Nanobody substitutions against Ktr system potassium uptake protein A

A phenylalanine flanked by two aspartates marks this site on Ktr system potassium uptake protein A from Cyanobacteriota. All structures and outcomes here are computed, so any statement about binding is a prediction from a modelled interface, not a measurement.

Target sequence: MESGLLAWPTVYSLGVLAVNLSSLSFFRNLRTSNRQFVVIGLGRFGRAVCITLHGLGYEVLAIDHDERRVTQVLTDRIAAHAIQLDSTQPSALREAGIFDFDTVIVAIGNYVEESVITTLNVKESGVPHVVAKASSEIHGKLLRRVGADHVVFPEHEMGCELARSLTRPGILDRFEIDPDNSIVEVVVPKAFDQKTIVDLDLRNRFGLTVLAVSQDAQREKFEINPSPVTRLKSGGVLVVIGSNKGIDRLPM

Starting nanobody: QVQLQESGGGLVQAGGSLRLSCAASGHSLIGLAIGWFRQAPGKEREFVGAIKWLFGTTSYADSVKDRFTISRDNAKNTVYLEMNNLKPEDTAVYYCAAGRGGRDDLSDPDDYPYWGQGTQVTVSS

Co-folded model of the target and the binder:
Amino acid sequence: MESGLLAWPTVYSLGVLAVNLSSLSFFRNLRTSNRQFVVIGLGRFGRAVCITLHGLGYEVLAIDHDERRVTQVLTDRIAAHAIQLDSTQPSALREAGIFDFDTVIVAIGNYVEESVITTLNVKESGVPHVVAKASSEIHGKLLRRVGADHVVFPEHEMGCELARSLTRPGILDRFEIDPDNSIVEVVVPKAFDQKTIVDLDLRNRFGLTVLAVSQDAQREKFEINPSPVTRLKSGGVLVVIGSNKGIDRLPM
Amino acid sequence: QVQLQESGGGLVQAGGSLRLSCAASGHSLIGLAIGWFRQAPGKEREFVGAIKWLFGTTSYADSVKDRFTISRDNAKNTVYLEMNNLKPEDTAVYYCAAGRGGRDDLSDPDDYPYWGQGTQVTVSS
Repeated sequence: MESGLLAWPTVYSLGVLAVNLSSLSFFRNLRTSNRQFVVIGLGRFGRAVCITLHGLGYEVLAIDHDERRVTQVLTDRIAAHAIQLDSTQPSALREAGIFDFDTVIVAIGNYVEESVITTLNVKESGVPHVVAKASSEIHGKLLRRVGADHVVFPEHEMGCELARSLTRPGILDRFEIDPDNSIVEVVVPKAFDQKTIVDLDLRNRFGLTVLAVSQDAQREKFEINPSPVTRLKSGGVLVVIGSNKGIDRLPM
Repeated sequence: QVQLQESGGGLVQAGGSLRLSCAASGHSLIGLAIGWFRQAPGKEREFVGAIKWLFGTTSYADSVKDRFTISRDNAKNTVYLEMNNLKPEDTAVYYCAAGRGGRDDLSDPDDYPYWGQGTQVTVSS
């Protein structure tokens, strides 16, 4: 399985949200007007969520049981509001008003019991959108069983994405639709130079549908739904949709 | 459940000032916004302004924007509405209300499940 980096930090010039399309049903159900989030667990992942939400203009309450982590996020201005509390205690969450938030991110990864109990407490109290970080497949199963609405595996997902990027340098951008299917931007390989879309027959040979073509390496202008007789030029950009297996068979 | 009690209403001359209080109990305010609404006889309940408790963000109706200020006292679980340069058209029963704070638009009374009983403000000519 081969892929390039999706919506990379530099490609973040698009200002895009999480680009994992397998998560789209969860994110489409979120309230678009929601301005407030709680992040429980201030390790590396939780801090990154706080920094990013703050940078996007959202209001974030950060939570950790470790007072030093709470102090650090305030000092570093990673979060404007942070509370030290034990999230495994439902009364502490209630007294802190956590159950009045629409979206809570449980970013506890190293302590499976604390993570699962916290997720249960938050979801049972009526919080409609709970995202939880899992460190393993069994941890993720437990989180879903106790009510997590969406589970993320950031280390596994990023490791896989890095390996894909290192092995398929011709893939410029990737947008995962589900675990098996993606939209990709690829450099037109030399094997496709001077050939038309109809000549390449990407649908029948690779199971891929061409969505757009740019002859400009700067990617400033795309021809959407290009004519089958459009000729491709090596070094241009081709946008296709299809299975990851088909994408991996492209002659890069 | 949030319990809300307004106080500080009364009779005041046009051009005068008045400060309303909304004391909250029974529930943490951290995830909530506290809104002020008013209702004159025969009219619909009108948004005055609101504050997000934890984050301090305020919003105001255009009709009061430069005359009214909302603030909070964390220690007393109390929100204040400071009303300056009062006009006869400000005469109404003033209500505080509490609802989830995560909304962009705090002006819709239907988004507030908890309401106080109201306090009368009368501005005479």

Numbering is sequential along each chain, not by an antibody scheme. The nanobody's CDR1 lies against target Glu95, Ala96, Asp100 and Phe101. CDR2 covers strands carrying target Glu59, Leu61 and His81, while CDR3 reaches target Arg35, Gln36 and Asp102. Each mutant is built on and compared with the current lead, initially the starting nanobody, and its substitutions carry forward only if it takes the lead.

1. The first mutant combines Gly31→His in CDR1, Leu54→Phe and Thr57→Val in CDR2, and Gly102→Arg in CDR3. Gly31 grazes the target, Leu54 rests on target Leu61 and His81, Thr57 hydrogen-bonds to target Glu59, and Gly102's backbone bonds to target Arg35 and Gln36. The calculation strongly disfavors the set. No reliable pose emerges; bulky replacements for two glycines may crowd the interface.

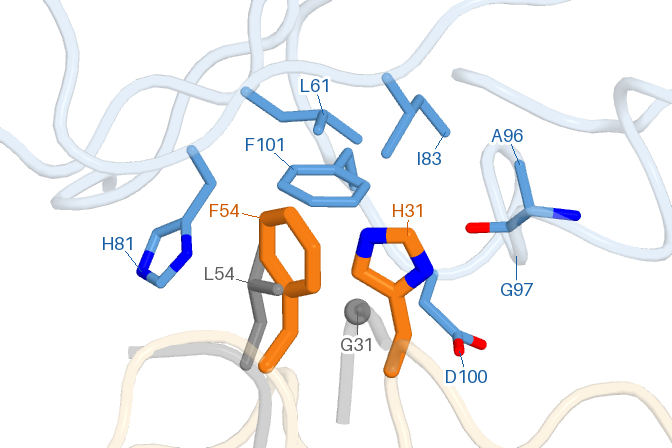
Gly31→His and Leu54→Phe with target Leu61, His81 and Phe101; old side chains are gray, new ones orange and target residues blue. These views use one predicted model apiece and draw its polar contacts as dashes; the discussion ignores those that don't recur across predictions.

2. Leu32→Asp replaces a CDR1 contact with target Asp100, and Asp104→Tyr replaces a CDR3 salt bridge to target Arg35. By the model, this mutant is far less likely to bind. Its placement is uncertain, but a carboxylate near the acidic target Asp100 is a plausible liability.

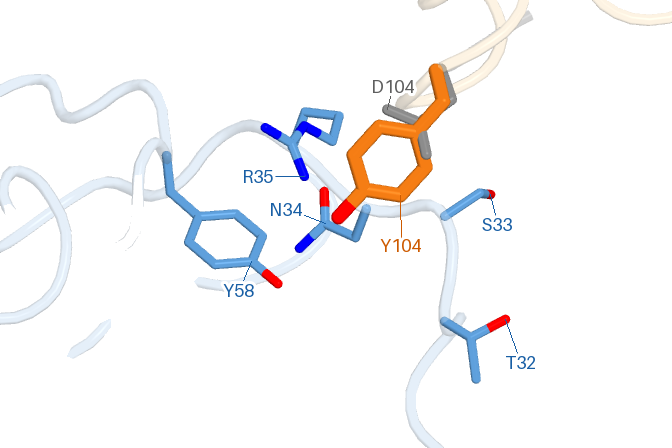
Asp104→Tyr with target Ser33, Asn34 and Arg35.

3. Gly31→Val comes with Arg100→Ile in CDR3, where the arginine forms a salt bridge with target Asp102 and bonds to the backbone of target Phe101. The pair is predicted to be highly deleterious, and the model cannot settle on a complex. Isoleucine can supply neither polar interaction, and valine may not fit in the glycine's place.

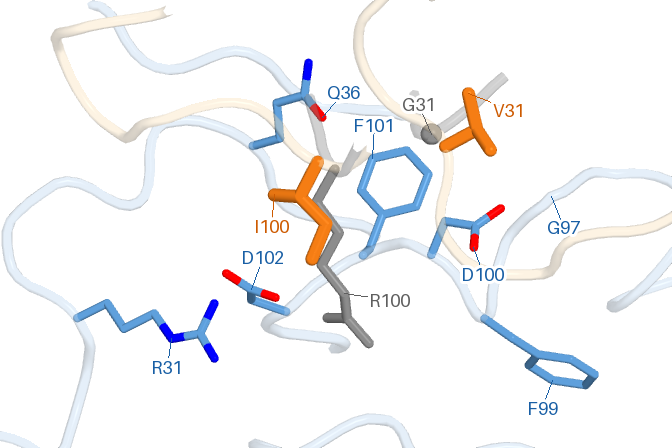
Arg100→Ile and Gly31→Val with target Gln36, Phe101 and Asp102.

4. Leu32→Arg and Arg100→Asp alter the residues facing target Asp100 and Asp102, respectively. The modelled interaction gets much weaker, leaving no trustworthy geometry. Reversing the charge beside target Asp102 probably turns attraction into repulsion, though Arg32 could also contribute.

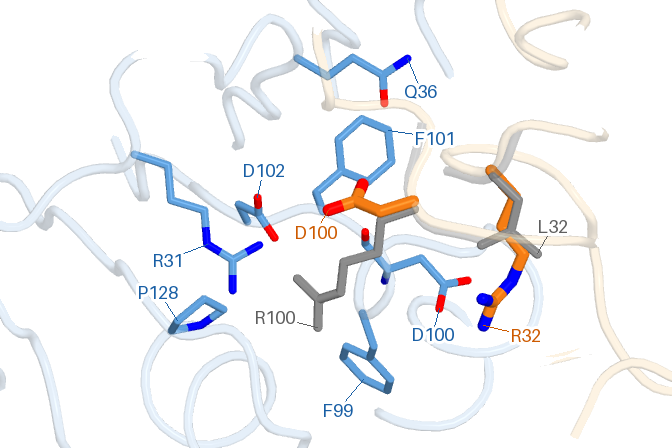
Arg100→Asp and Leu32→Arg with target Asp100, Phe101 and Asp102.

5. Arg100→Lys and Asp104→Pro change the CDR3 salt-bridge partners of target Asp102 and Arg35. The result is computed to be favorable and becomes the current lead. Lys100 keeps its bridge, while Pro104 packs against target Ser33 and Arg35. Target Gln36 now bonds to the backbone of binder Gly31 instead of Gly101 and Gly102. Proline may stiffen the loop enough to offset the lost ion pair, but the two effects cannot be separated.

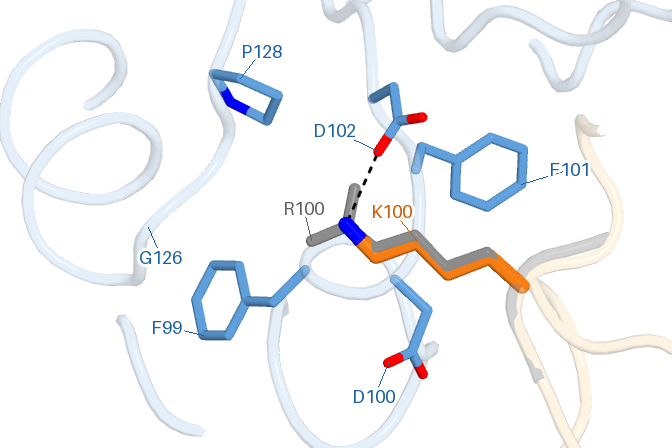
Arg100→Lys with target Asp100, Phe101 and Asp102.

6. Phe55→Leu and Thr57→Asn in CDR2 accompany Gly101→His and Pro104→Leu in CDR3. Phe55 spans target Gln36, Glu59, Val60, His81 and Phe101, and Thr57 bonds to target Glu59. Binder Gly101 skims target Gln36, while Pro104 meets target Ser33 and Arg35. This combination is heavily disfavored by the calculation. Without a dependable pose, reduced CDR2 packing and a disturbed CDR3 both remain possible causes.

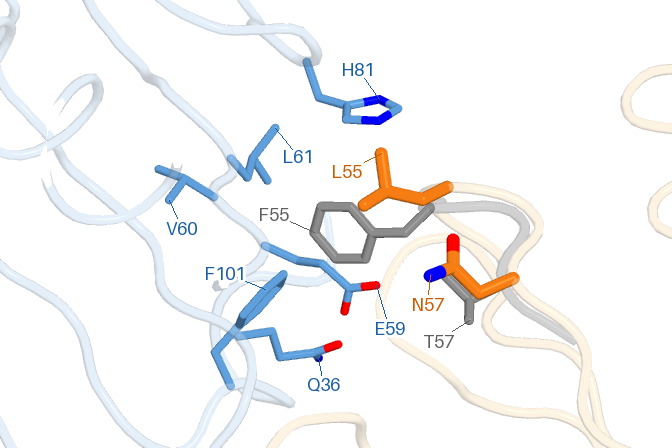
Phe55→Leu and Thr57→Asn with target Glu59, His81 and Phe101.

7. Ile30→Tyr enlarges a CDR1 residue lying on target Ala96 and Phe101, while Asp108→Asn changes a CDR3 residue with no stable target contact. The pair is predicted to be neutral, so the current lead stays. Tyr30 reaches target Leu61, Ile83 and Phe101, and binder His27 and Ser28 gain contacts around target Glu95. Losses elsewhere, including the salt bridge from binder Lys52 to target Glu59, may cancel these gains.

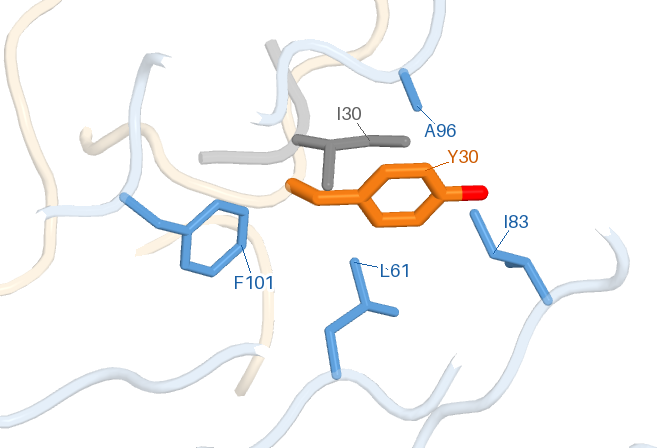
Ile30→Tyr with target Leu61, Ile83, Ala96 and Phe101.

8. Gly31→Thr adds a side chain where the backbone bonds to target Gln36, and Phe55→Asn removes the ring spanning the target's strands. The model finds this mutant much less likely to bind and gives it no clear position. Threonine may crowd CDR1, and polar asparagine may suit the partly nonpolar strand surface poorly.

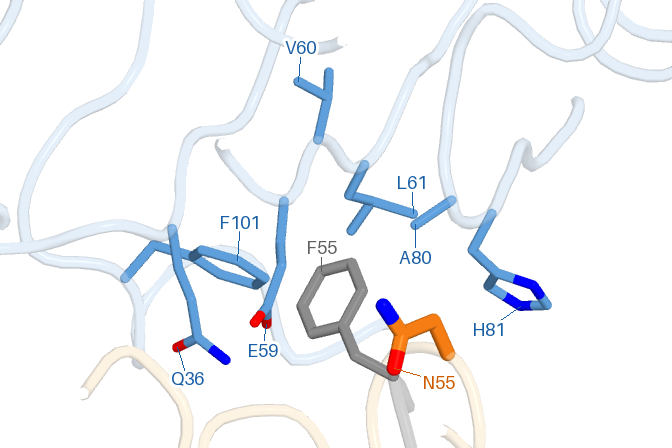
Phe55→Asn with target Glu59, Val60, His81 and Phe101.

9. Ser28→Thr and Gly31→Ser modify CDR1 residues that bond to target Glu95's backbone and to target Gln36, respectively. These small additions are computed to be very unfavorable. No convincing complex forms, suggesting that the loop has little spare room or needs glycine's backbone freedom.

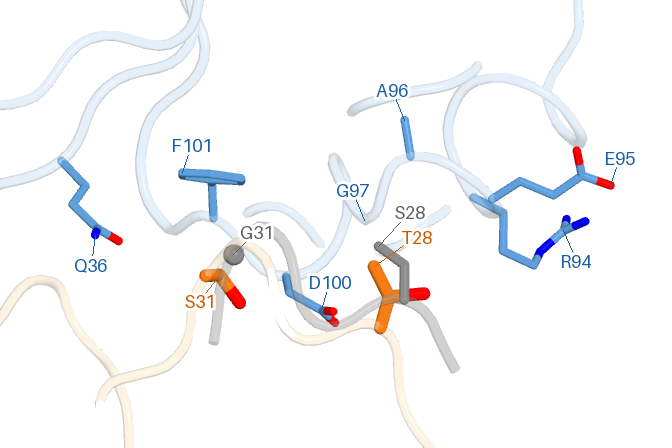
Ser28→Thr and Gly31→Ser with target Gln36, Glu95 and Ala96.

10. Leu54→Arg puts a charge on the residue covering target Leu61 and His81, while Gly102→Ser alters one that pairs with target Arg35's backbone. The modelled interaction weakens sharply. Ser102 keeps that pairing and adds hydrogen bonds to target Gln36 and Asp102, and Arg54 bonds to target Ala82's backbone. The new bonds apparently fail to repay the lost nonpolar packing at position 54.

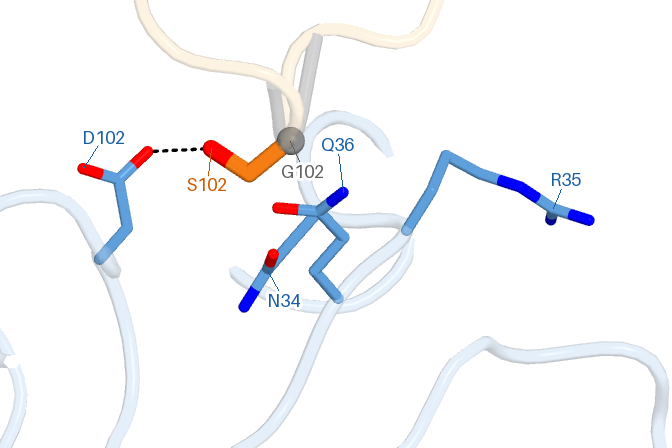
Gly102→Ser with target Arg35, Gln36 and Asp102.

11. Gly101→Ser changes a residue brushing target Gln36, and Pro104→Arg one resting on target Ser33 and Arg35. By the model, binding is about as likely as before, and neither is kept. Ser101 hydrogen-bonds to target Gln36, while Arg104 packs on target Arg35 despite their like charges. A polar gain may balance an electrostatic cost.

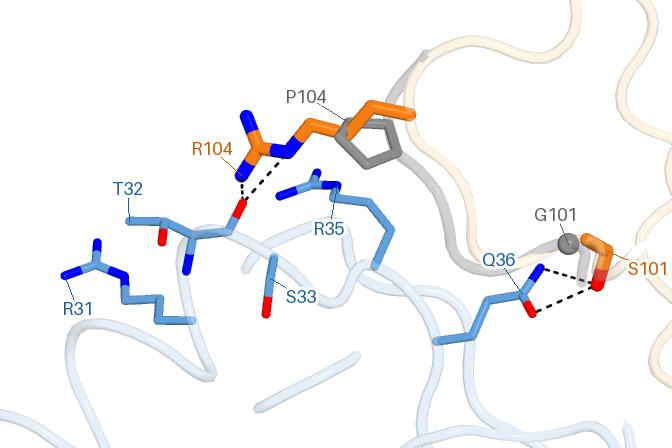
Pro104→Arg and Gly101→Ser with target Ser33, Arg35 and Gln36.

12. Leu54→Phe and Phe55→Leu swap the CDR2 neighbors that cover target Leu61 and His81 and the adjoining strand surface. The calculation favors the swap, making it the current lead. Phe54 spreads over target Glu59, Val60, Leu61, Ala80 and His81, also bonding to the histidine through its backbone, while Leu55 makes only glancing contact. Binder Thr57 loses its bond to target Glu59, but His27 and Ser28 engage target Glu95 more closely. The ring may simply sit better at 54. Both substitutions appeared in rejected mutants, showing how little a combined result says about each part.

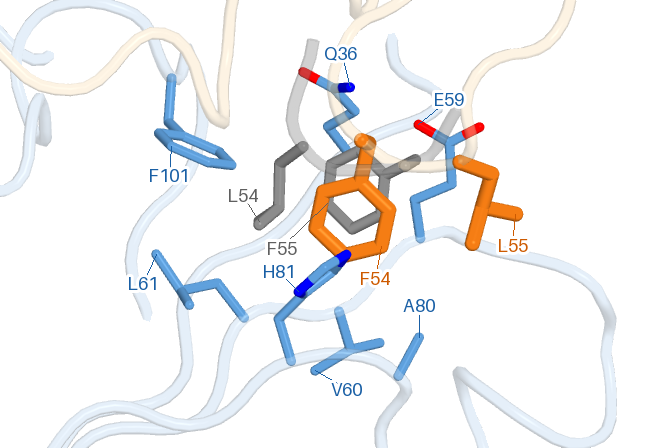
Leu54→Phe and Phe55→Leu with target Glu59, Leu61, Ala80 and His81.

13. Ile30→Ser and Leu32→Val shrink two CDR1 side chains, the first now on target His81 and Phe101, the second on target Asp100. The prediction is strongly deleterious, with no well-defined pose. The shorter residues probably leave this surface poorly covered.

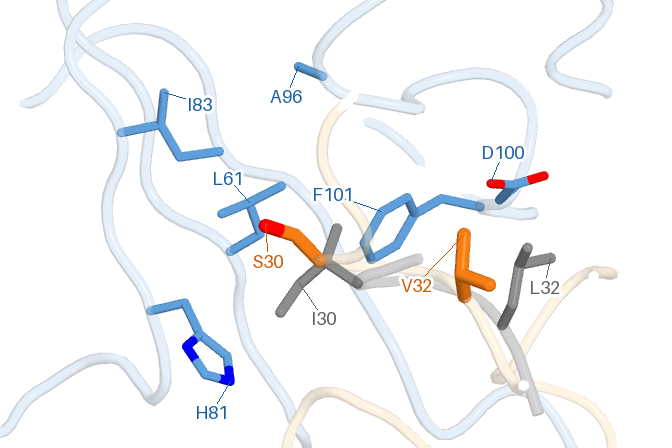
Ile30→Ser and Leu32→Val with target His81, Asp100 and Phe101.

14. Lys52→Arg changes the CDR2 partner of target Glu59, and Gly102→Leu adds bulk where the backbone bonds to target Arg35 and Gln36. Binding becomes far less likely, by the model, and the docking is unresolved. Since arginine preserves the charge, crowding by leucine is the more natural suspect, though neither is tested alone.

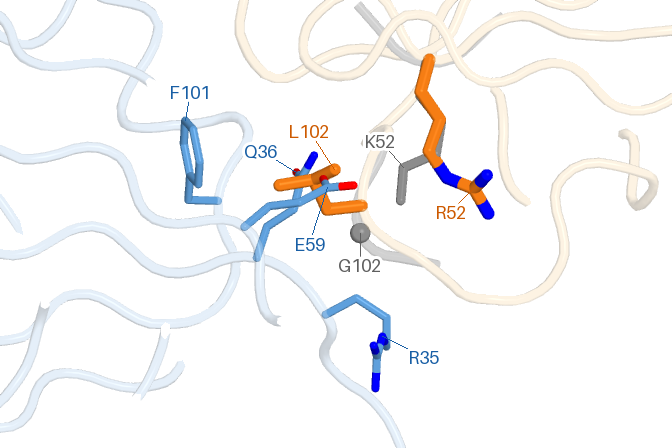
Gly102→Leu and Lys52→Arg with target Arg35, Gln36 and Glu59.

15. Ile30→Tyr and Asp108→Asn return, with Phe54→Leu and Leu55→Val. Ile30 touches target His81 and Phe101, Phe54 covers the strands, Leu55 grazes target Glu59 and Ala80, and Asp108 has no lasting contact. The set is predicted to be beneficial and becomes the current lead. Tyr30 packs on target Leu61, His81, Ile83 and Phe101; Leu54 retains target Glu59, Leu61 and Ala80; Val55 meets target Glu59; and Asn108 still makes no steady contact. Binder Ser28 and Gly101 gain hydrogen bonds, while Arg103 loses a salt bridge to target Asp102. Because the returning pair was neutral in mutant 7, smaller CDR2 residues may be what lets tyrosine pay off.

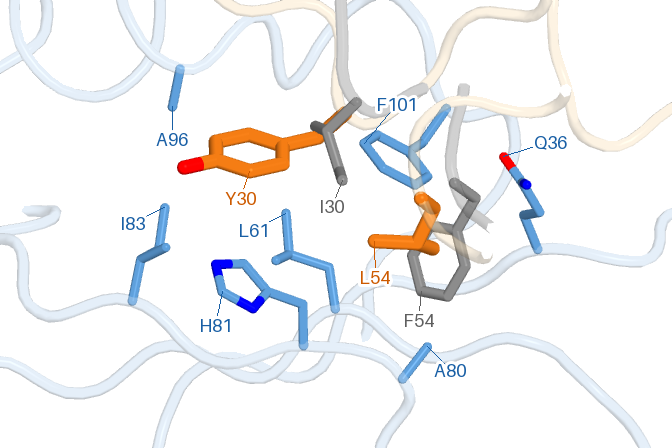
Phe54→Leu and Ile30→Tyr with target Leu61, His81, Ile83 and Phe101.

16. Ser28→Asn and Gly31→Asp in CDR1 join Gly101→Asn and Gly102→Val in CDR3. Ser28 holds target Glu95 and Ala96, Gly31 lies lightly against target Asp100 and Phe101, and both CDR3 glycines bond to target Gln36. The modelled interaction gets far weaker, and no credible pose remains. Enlarging so many close-lying residues probably obstructs the approach of both loops.

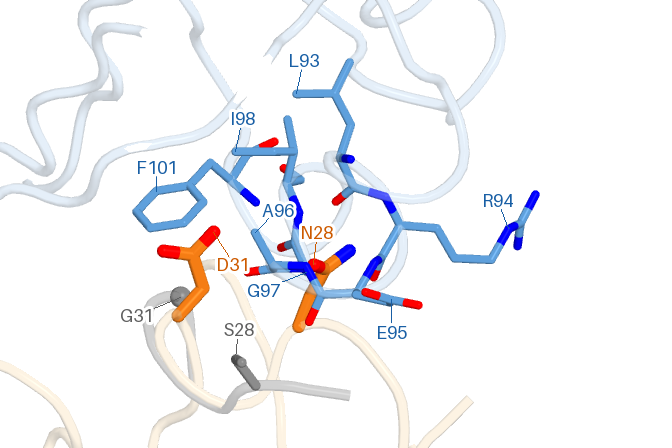
Ser28→Asn and Gly31→Asp with target Glu95, Ala96 and Phe101.

Mutant 15 is the best design overall, with a confidently modelled interface, and is predicted to be far more likely to bind than the start. It carries Ile30→Tyr, Phe55→Val, Arg100→Lys, Asp104→Pro and Asp108→Asn.

Final nanobody: QVQLQESGGGLVQAGGSLRLSCAASGHSLYGLAIGWFRQAPGKEREFVGAIKWLVGTTSYADSVKDRFTISRDNAKNTVYLEMNNLKPEDTAVYYCAAGKGGRPDLSNPDDYPYWGQGTQVTVSS

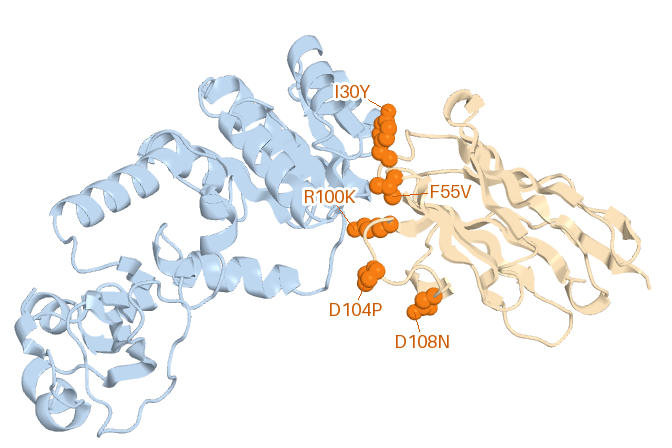
The final complex, with the target pale blue, the nanobody pale orange and side chains that differ from the start as orange spheres.

The predictions favor nonpolar coverage of target Leu61, His81, Ile83 and Phe101, best supplied here by binder Tyr30 with Leu54 and Val55 alongside. Every lead has a single aromatic ring among those positions, although its location moves. Around this patch, the favored design sets binder Lys52 against target Glu59, Lys100 against target Asp102, His27 and Leu32 against target Asp100, and Ser28 along target Glu95's backbone. Target Arg35 and Gln36 take backbone hydrogen bonds from the CDR3 glycines, and binder Pro104 serves without a salt bridge.

The calculation disfavors every mutant that replaces binder Gly31, Leu32 or Gly102, removes the positive charge at binder position 100, or puts a polar residue at 54 or 55. Those substitutions always came with others, so each warning is an inference. Taken together, the predictions favor keeping the closely approaching glycines, matching the target's acidic residues with positive charge, and confining added bulk to the nonpolar patch.